Minibinder design against a SEC-C domain-containing protein

A tryptophan on one of the target's helices lay at the heart of the binding site, with nonpolar side chains beside it and charged ones around them. The target was a SEC-C domain-containing protein from Eubacteriaceae, and the binder was a helical minibinder of 86 residues. Every complex described here was a computed model, and every outcome a prediction drawn from such models rather than a measurement.

Target sequence, possibly one domain of the protein: MSLYADWKQTIEDNSQTAAGQRAFWDGFCEREKHIYEDLLGRQEARVTGTVAAFAKKYAMPETEILGFLDGISESLTNAPPTLDEVTADREWILDIDWEKLYWNMVKVPAPWLYELPQWEGILSADRRKAIYKKCRARNTVIKEQKVGRNDPCPCGSGKKYKKCCGRI

Starting binder sequence: DEEEDERLNLLLAQAVLEEVNKAKNEEEFYEIVKYWYEMHKRFYPHDNEFSDMISELFDDYLDDDGTIDVEEFKEKLEEIIKELEQ

Modelled complex:
């Protein structure tokens, strides 16, 4: 059983009630925020680590470090770790693309992350504002062009997209 | 693993439905959906049909264009849950 499978099991174990599930995510997001505060504060784009070292440093279960790795994976210039292959002592390298990271935090949106004051040392206020505006405008355009599964099919059949051209 | 991914999406969908059923007004409803939209996008498996259905439902409700209302959101969410429970 991989650590990533254990992470998914942790989510399931903490999801027995809606209130428990919300409490789990609130707690995890606060602990994950501390990782980002540290990474942004140090301003070093290349981060080398292991799950065991990060878990100890940030006082988190090893499974939750897989949650962090999952969350940052699309914000790198290098190939992200293959989550199912990550073990406690295997070294990984995160080459963080700061503009991609900021973009992805805005895209979610994750204001508890993109509003961190440590961003001031990494991207200028003007650059952060430009990324924010572009990301929000792009999201609006993409939604307007997207054909939803329940939308009328663009072929003109009168059927829902999922029952016509979008049929799996 | 595919079964595990479906269970995670089911648990999220059930949490959303339970919370929105307790919402006292449309503002509270919106904030609940927005919260789970953010958690779903960051932390839940996205390489399957059920995740796509959930994502589309969130998008349809949260879109400023207002493509679906509160009752339609609940109806569609219940349909997704039913399919996941099979």
């Amino acid at each position: 059983m991989s650590l990533y499978a254990d992470w998914k099991q942790t989510i399931e174990d903490n999801s027995q009630t809606a209130a428990g599930q919300r409490a789990f995510w609130d707690g995890f997001c606060e602990r994950e925020k501390h990782i980002y505060e540290d990474l942004l504060g140090r301003q070093e784009a290349r981060v080398t680590g292991t799950v065991a070292a990060f878990a100890k440093k940030y006082a988190m279960p090893e499974t939750e470090i897989l949650g962090f790795l999952d969350g940052i994976s699309e914000s790198l210039t290098n190939a992200p770790p293959t989550l199912d292959e990550v073990t406690a002592d295997r070294e990984w390298i995160l080459d963080i693309d700061w503009e991609k990271l900021y973009w992805n935090m805005v895209k979610v949106p994750a204001p508890w992350l993109y509003e961190l004051p440590q961003w001031e040392g990494i991207l200028s206020a003007d650059r952060r504002k430009a990324i924010y505006k572009k990301c929000r405008a792009r999201n609006t355009v993409i939604k307007e062009q997207k054909v939803g599964r329940n939308d009328p099919c663009p072929c003109g059949s009168g059927k829902k997209y999922k029952k016509c051209c979008g049929r799996i | 693993d595919e079964e595990e991914d479906e269970r995670l999406n089911l648990l999220l969908a059930q949490a959303v439905l339970e919370e929105v059923n307790k919402a006292k007004n449309e503002e509270e409803f919106y904030e609940i959906v927005k919260y789970w939209y953010e958690m779903h996008k960051r932390f839940y498996p996205h390489d399957n049909e059920f995740s796509d259905m959930i994502s589309e439902l969130f998008d349809d409700y949260l879109d400023d264009d207002g493509t679906i209302d509160v009752e339609e959101f609940k109806e569609k969410l219940e349909e997704i849950i039913k399919e996941l429970e099979q």

In the starting model, binder helix 1 ran along the target from Lys8 to Arg22. Helix 2 covered the central tryptophan, target Trp25, and reached a patch formed by target Val108, Pro109 and Trp112. Helix 3 and the following loop met target Lys143 and Arg149. A script chose the changes, and each variant was built on and compared with the template, the best design up to that point.

Variant 1. W36A/K76R changed binder Trp36, which lay in helix 2 against target Gln21, Arg22 and Trp25, and Lys76 in helix 4, which had no lasting target contact. The variant was predicted to bind worse and was dropped. Neither new residue engaged the target, and binder Leu11 and Phe43 lost contacts with target Gln21 and Cys29, respectively. Removing the large indole ring probably left a gap in the interface, although the two changes were not tested separately.

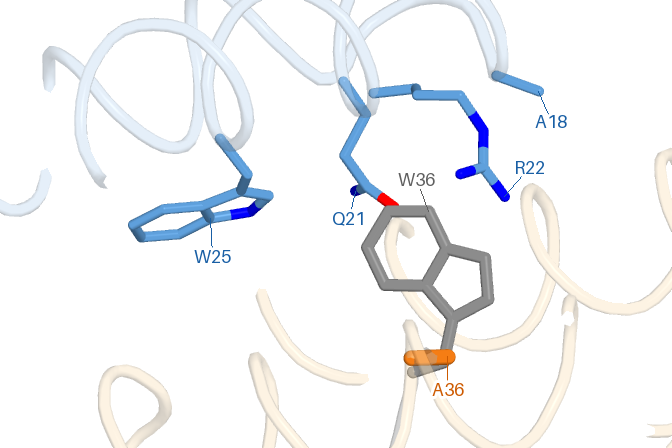
W36A beside target Ala18, Gln21, Arg22 and Trp25, with the old side chain in gray, the new one in orange and target residues in blue. Dashes in these pictures mark polar contacts in a single prediction; a bond that most other predictions lack is treated as absent in the text.

Variant 2. D63G removed the side chain of binder Asp63, a loop residue after helix 3 that rested against target Lys143. Predicted affinity stayed about the same, and the template was kept. Glycine only grazed the lysine, which suggested that the original contact contributed little.

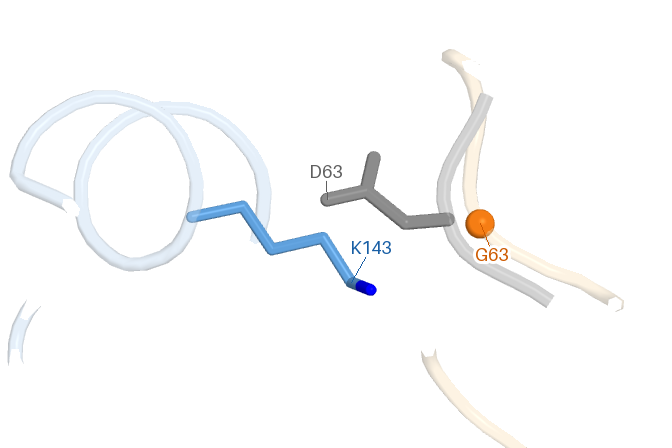
D63G shown with target Lys143.

Variant 3. E4M/G66P replaced binder Glu4 in helix 1, which touched target Lys8 and sat near the like charge of target Glu12, and loop residue Gly66, which had no regular partner on the target. Predicted affinity rose, and this variant became the template. Met4 lay against target Lys8, Gln9 and Glu12, while Pro66 stayed out of the interface. Elsewhere, binder Asp52 gained a salt bridge to target Arg149 as binder Glu56 lost its packing there. Methionine plausibly relieved charge repulsion while covering the carbon stems of the target side chains, and proline may have stiffened the loop. Neither change could be credited alone.

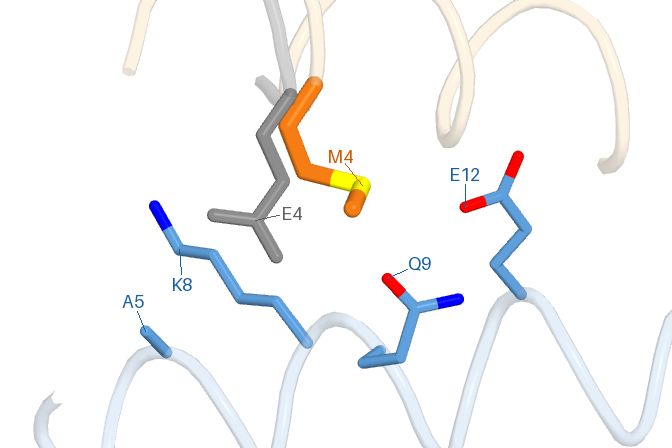
E4M shown with target Ala5, Lys8, Gln9 and Glu12.

Variant 4. L12H put a histidine in helix 1 in place of binder Leu12, which only brushed target Gln21. The predicted effect was negative, so leucine stayed. Histidine touched Gln21 just as lightly, but binder Tyr35 lost its hydrogen bond to the backbone of target Arg22 and its packing against target Asp26, and binder Trp36 came away from target Trp25. The leucine may therefore have braced the aromatic residues of helix 2 in a way that a polar ring could not.

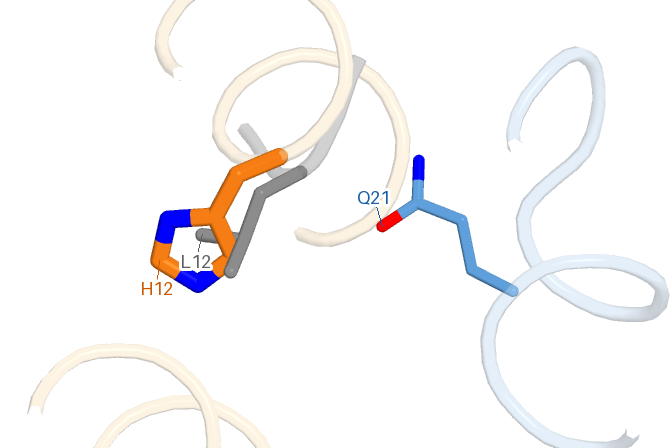
L12H shown with target Gln21.

Variant 5. D64E lengthened binder Asp64, a loop residue then without a stable target contact, by one carbon. The variant was predicted to bind about as well as the template and was not adopted. Glu64 formed a salt bridge with target Lys143, while the one between binder Asp52 and target Arg149 disappeared. The two may have offset each other, or both may have been worth little.

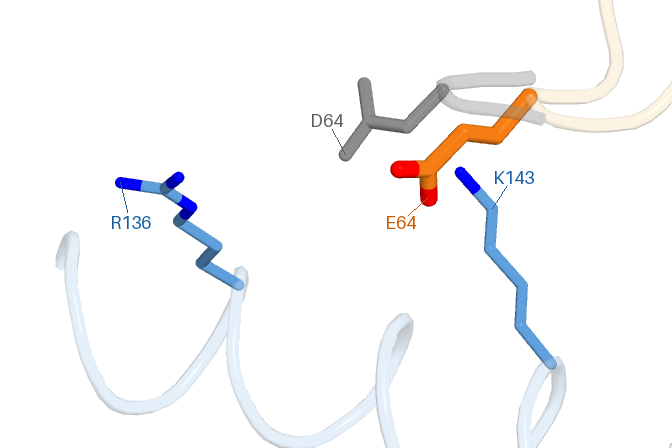
D64E shown with target Arg136 and Lys143.

Variant 6. D63S placed a small, uncharged side chain at binder Asp63, which in this template both leaned on target Lys143 and formed a salt bridge with it. The predicted effect was neutral, and the template stood. Serine kept no consistent contact with the target. Ion pairs exposed to water often yield little net energy, which could explain why this one was dispensable.

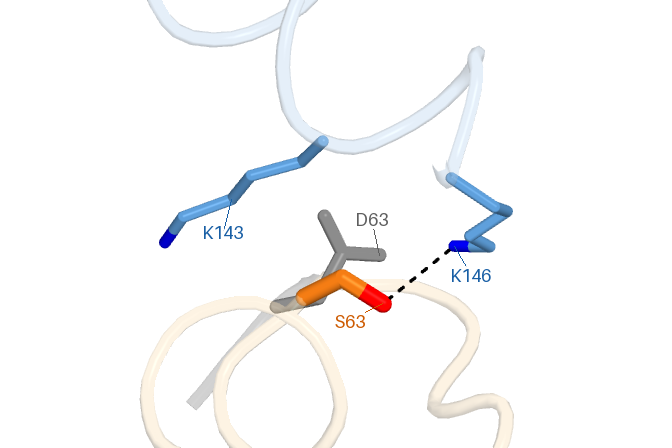
D63S shown with target Lys143 and Lys146.

Variant 7. K41M changed binder Lys41 in helix 2, which donated hydrogen bonds to the backbone of target Lys107 and Val108 and lay against Val108 and Ile168. The change was predicted to boost binding and was carried forward in the new template. Met41 kept the contact with target Val108 but gave up the hydrogen bonds, so added contacts did not explain the gain. One possible reason was that methionine could sit against the valine without the cost of stripping water from a charged group.

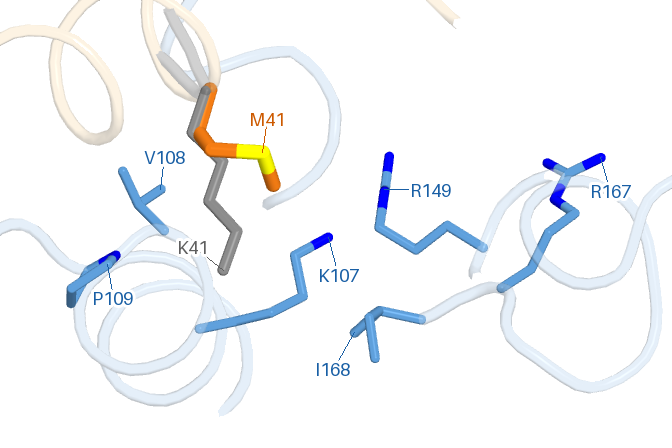
K41M shown with target Lys107, Val108, Pro109, Arg149, Arg167 and Ile168.

Variant 8. D64E was applied to the new template, in which binder Asp64 formed a salt bridge with target Lys143. Predicted affinity was essentially unchanged, and aspartate was retained. The longer glutamate paired with target Arg136 instead, apparently an even exchange of one basic partner for another.

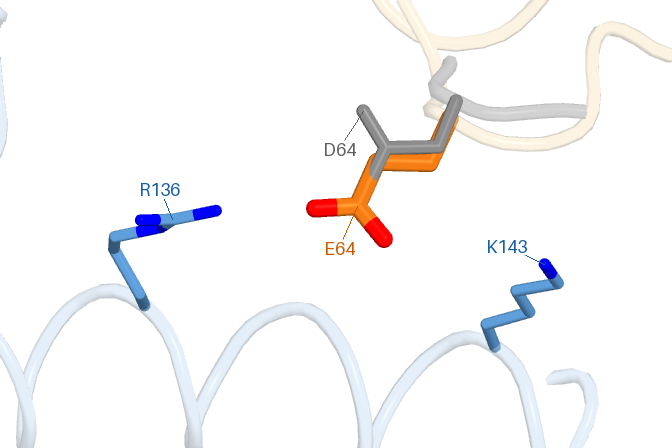
D64E alongside target Arg136 and Lys143.

Variant 9. D63G/D64E altered two neighboring aspartates of the binder loop, both of which were paired with target Lys143. The variant was predicted to bind neither better nor worse and was set aside. Both new residues only skimmed the lysine, while binder Met41, Asp52 and Ser55 picked up contacts with target Ile168, Asn150 and Arg149, respectively. These may have compensated, but a simpler reading was that the loop's salt bridges mattered little.

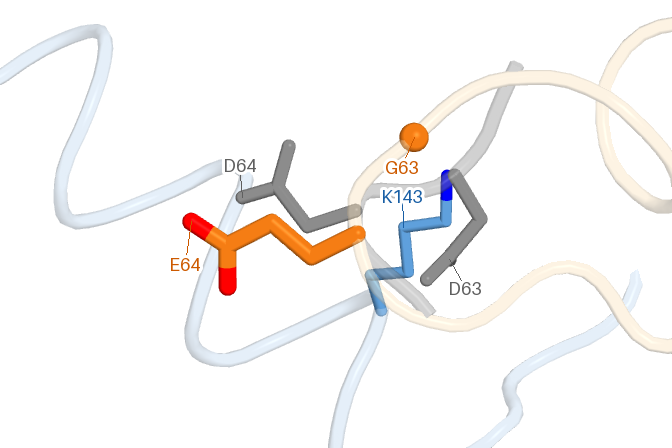
D63G/D64E shown with target Lys143.

Variant 10. Y30F took the hydroxyl group off binder Tyr30, a helix 2 residue with no persistent target contact. Predicted affinity held steady, leaving the template in place. Phenylalanine also stayed clear of the target, and its ring presumably filled the same role within the binder.

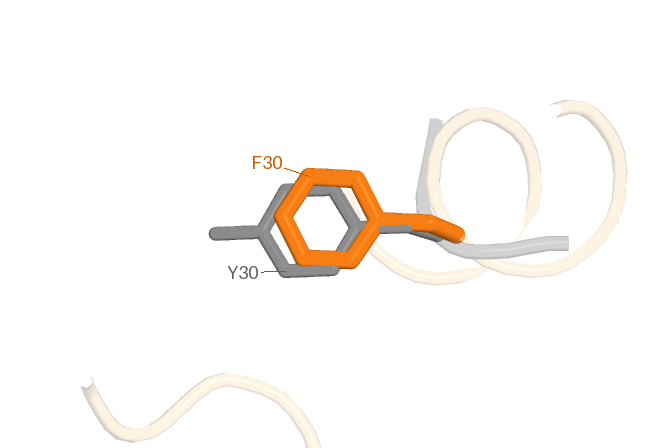
Y30F, with no target residue near enough to be drawn.

Variant 11. E56Q neutralized binder Glu56 in helix 3, which made only glancing contact with target Asn150. The predicted effect was negligible, and the change was not kept. Gln56 lightly touched target Gly148 and Arg149. Neither the acid nor the amide seemed to engage this target loop closely enough for charge to matter.

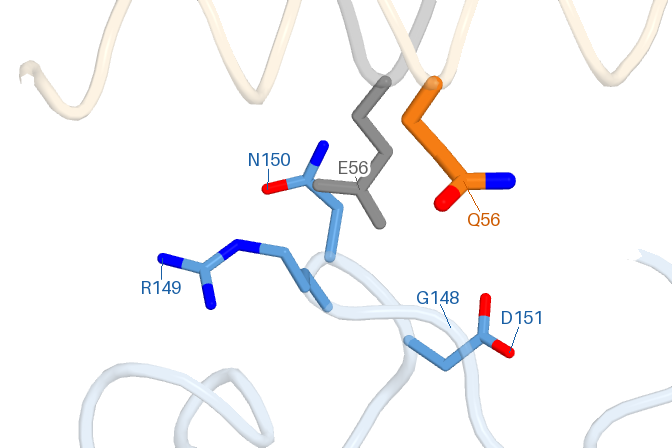
E56Q shown with target Gly148, Arg149, Asn150 and Asp151.

Variant 12. K34F introduced an aromatic ring at binder Lys34, a helix 2 residue that had no stable contact with the target. The variant was predicted to bind more weakly and was discarded. Phe34 just reached target Pro109, and no contact was lost elsewhere, so the contacts did not explain the decline. A largely exposed position may simply have suited lysine better than a hydrophobic ring.

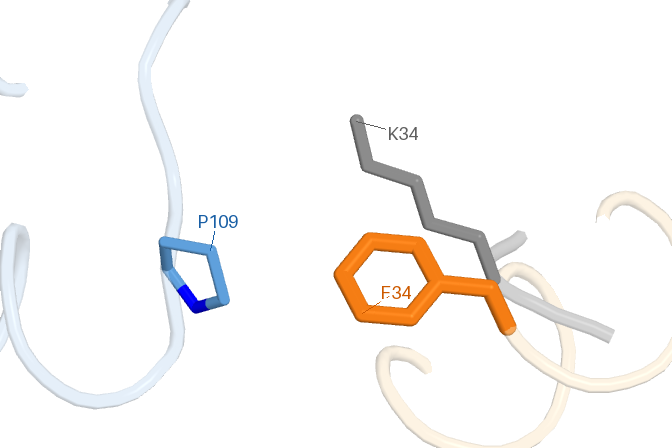
K34F shown with target Pro109.

Variant 13. E38Q/D64E changed binder Glu38, which lay in helix 2 against target Trp112, and loop residue Asp64, a partner of target Lys143. Predicted binding remained level with the template, which was kept. Gln38 still lay against the tryptophan and added a hydrogen bond to the backbone of target Pro109, while Glu64 preserved the salt bridge. Glutamine's similar shape probably maintained the packing, and its new hydrogen bond may only have replaced one to water.

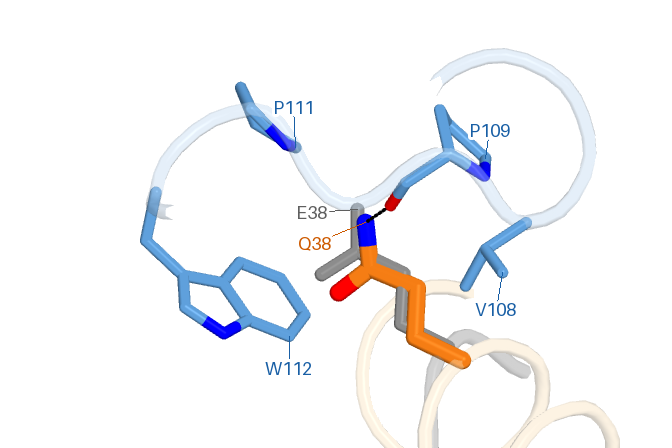
E38Q shown with target Val108, Pro109, Pro111 and Trp112.

Variant 14. D63G was tried alone on the current template, where binder Asp63 rested on target Lys143 and paired with its charge. There was no appreciable change in predicted affinity, and the template stayed. Gly63 made only faint contact with the lysine. As with serine in variant 6, the design appeared to manage equally well without this salt bridge.

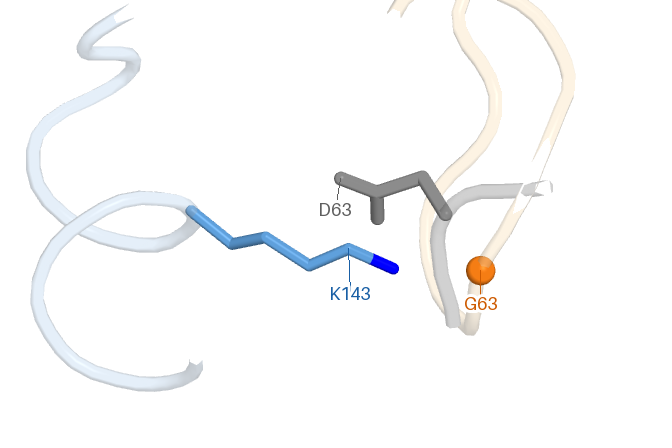
D63G alongside target Lys143.

Variant 15. E31D/D64E shortened binder Glu31, a helix 2 residue outside the interface, and lengthened Asp64, which was paired with target Lys143. The predicted effect was neutral, and neither change was retained. Asp31 found no target partner and Glu64 merely brushed target Arg136. Binder Met41 gained contact with target Arg149, and binder His46 a backbone hydrogen bond with target Lys162. These shifts at the margin of the site were apparently minor or balanced one another.

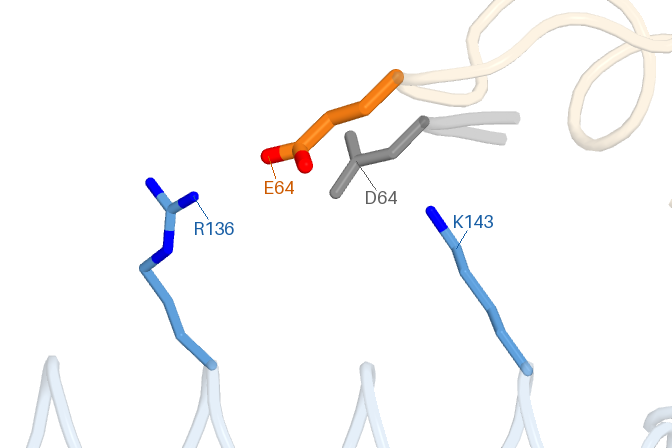
D64E with target Arg136 and Lys143 in view.

Variant 16. K34F/D64E combined changes at binder Lys34, which had no regular target partner, and Asp64, which formed the salt bridge to target Lys143. Predicted affinity fell, and the template was unchanged. This time Phe34 sat against target Pro109, and Glu64 both paired with and lay along Lys143, so the contacts gave no reason for the loss. K34F was the likely cause, since alone it had been predicted to diminish binding, whereas D64E alone had been neutral.

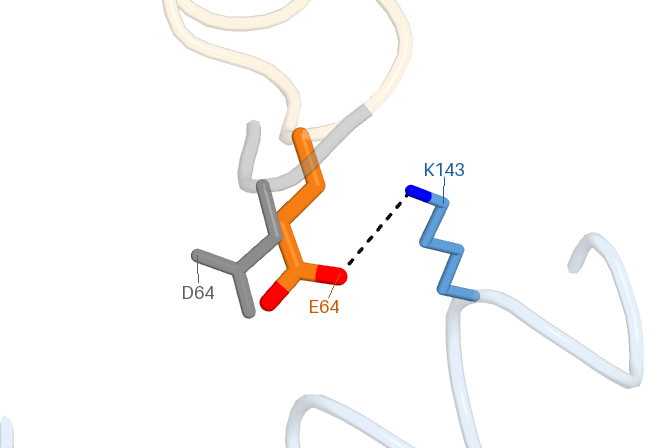
D64E shown with target Lys143.

Variant 17. W36L substituted leucine for binder Trp36, the helix 2 residue that spanned target Gln21, Arg22 and Trp25. The variant was predicted to bind far worse and was rejected. Leu36 scarcely reached Gln21, and binder Tyr35 and Met41 lost their packing against target Asp26 and Val108, respectively. Together with the alanine in variant 1, this suggested that nonpolar character was not enough. The broad, flat indole seemed necessary to cover this surface and keep helix 2 seated.

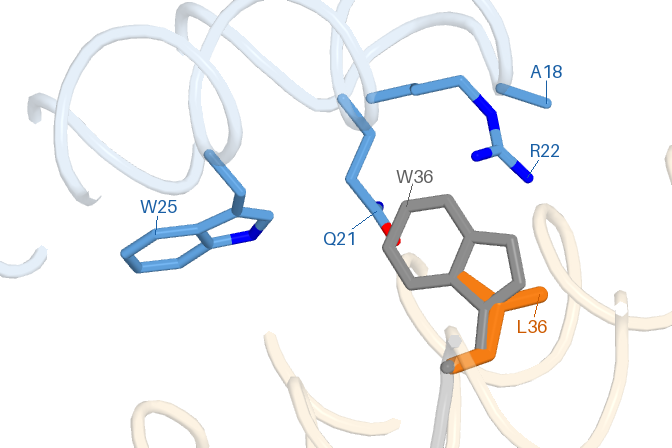
W36L shown with target Ala18, Gln21, Arg22 and Trp25.

The best design overall was variant 7, which carried E4M/K41M/G66P. It was predicted to bind far more tightly than the starting design, and its interface was modelled with confidence.

Final binder sequence: DEEMDERLNLLLAQAVLEEVNKAKNEEEFYEIVKYWYEMHMRFYPHDNEFSDMISELFDDYLDDDPTIDVEEFKEKLEEIIKELEQ

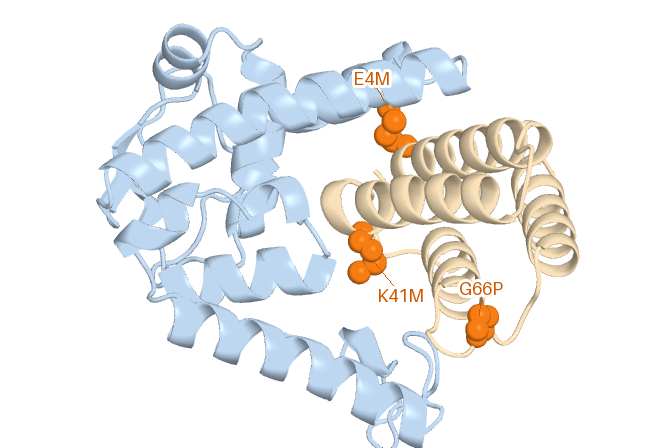
The whole final complex, with the target in pale blue, the binder in pale orange and the side chains changed by E4M/K41M/G66P as orange spheres.

Overall, the predictions favored a binder with large aromatic and nonpolar side chains around target Trp25. Tryptophan at binder position 36 had the strongest support. Binder Met39, Phe43 and Tyr44 also surrounded the target tryptophan, while Tyr35 hydrogen-bonded to target Asp26 and Arg42 paired with target Glu32, though none of these was varied. Along helix 1, the models placed binder Leu8 and Leu11 against the target, with Asp5, Arg7 and Glu19 opposite the complementary charges of target Lys8, Glu12 and Arg22. These were likewise untested.

On either side of that core, the predictions favored uncharged, flexible side chains: methionine at binder position 41 against target Val108, and methionine at position 4 beside target Glu12, the latter tested only together with Pro66. They were indifferent to the changes tried at binder positions 30, 31, 38, 56, 63 and 64, including those that made or broke salt bridges to target Lys143. They argued against a smaller side chain at binder position 36, histidine in place of Leu12, and phenylalanine in place of Lys34, even though the last two positions had little or no direct contact with the target in the template.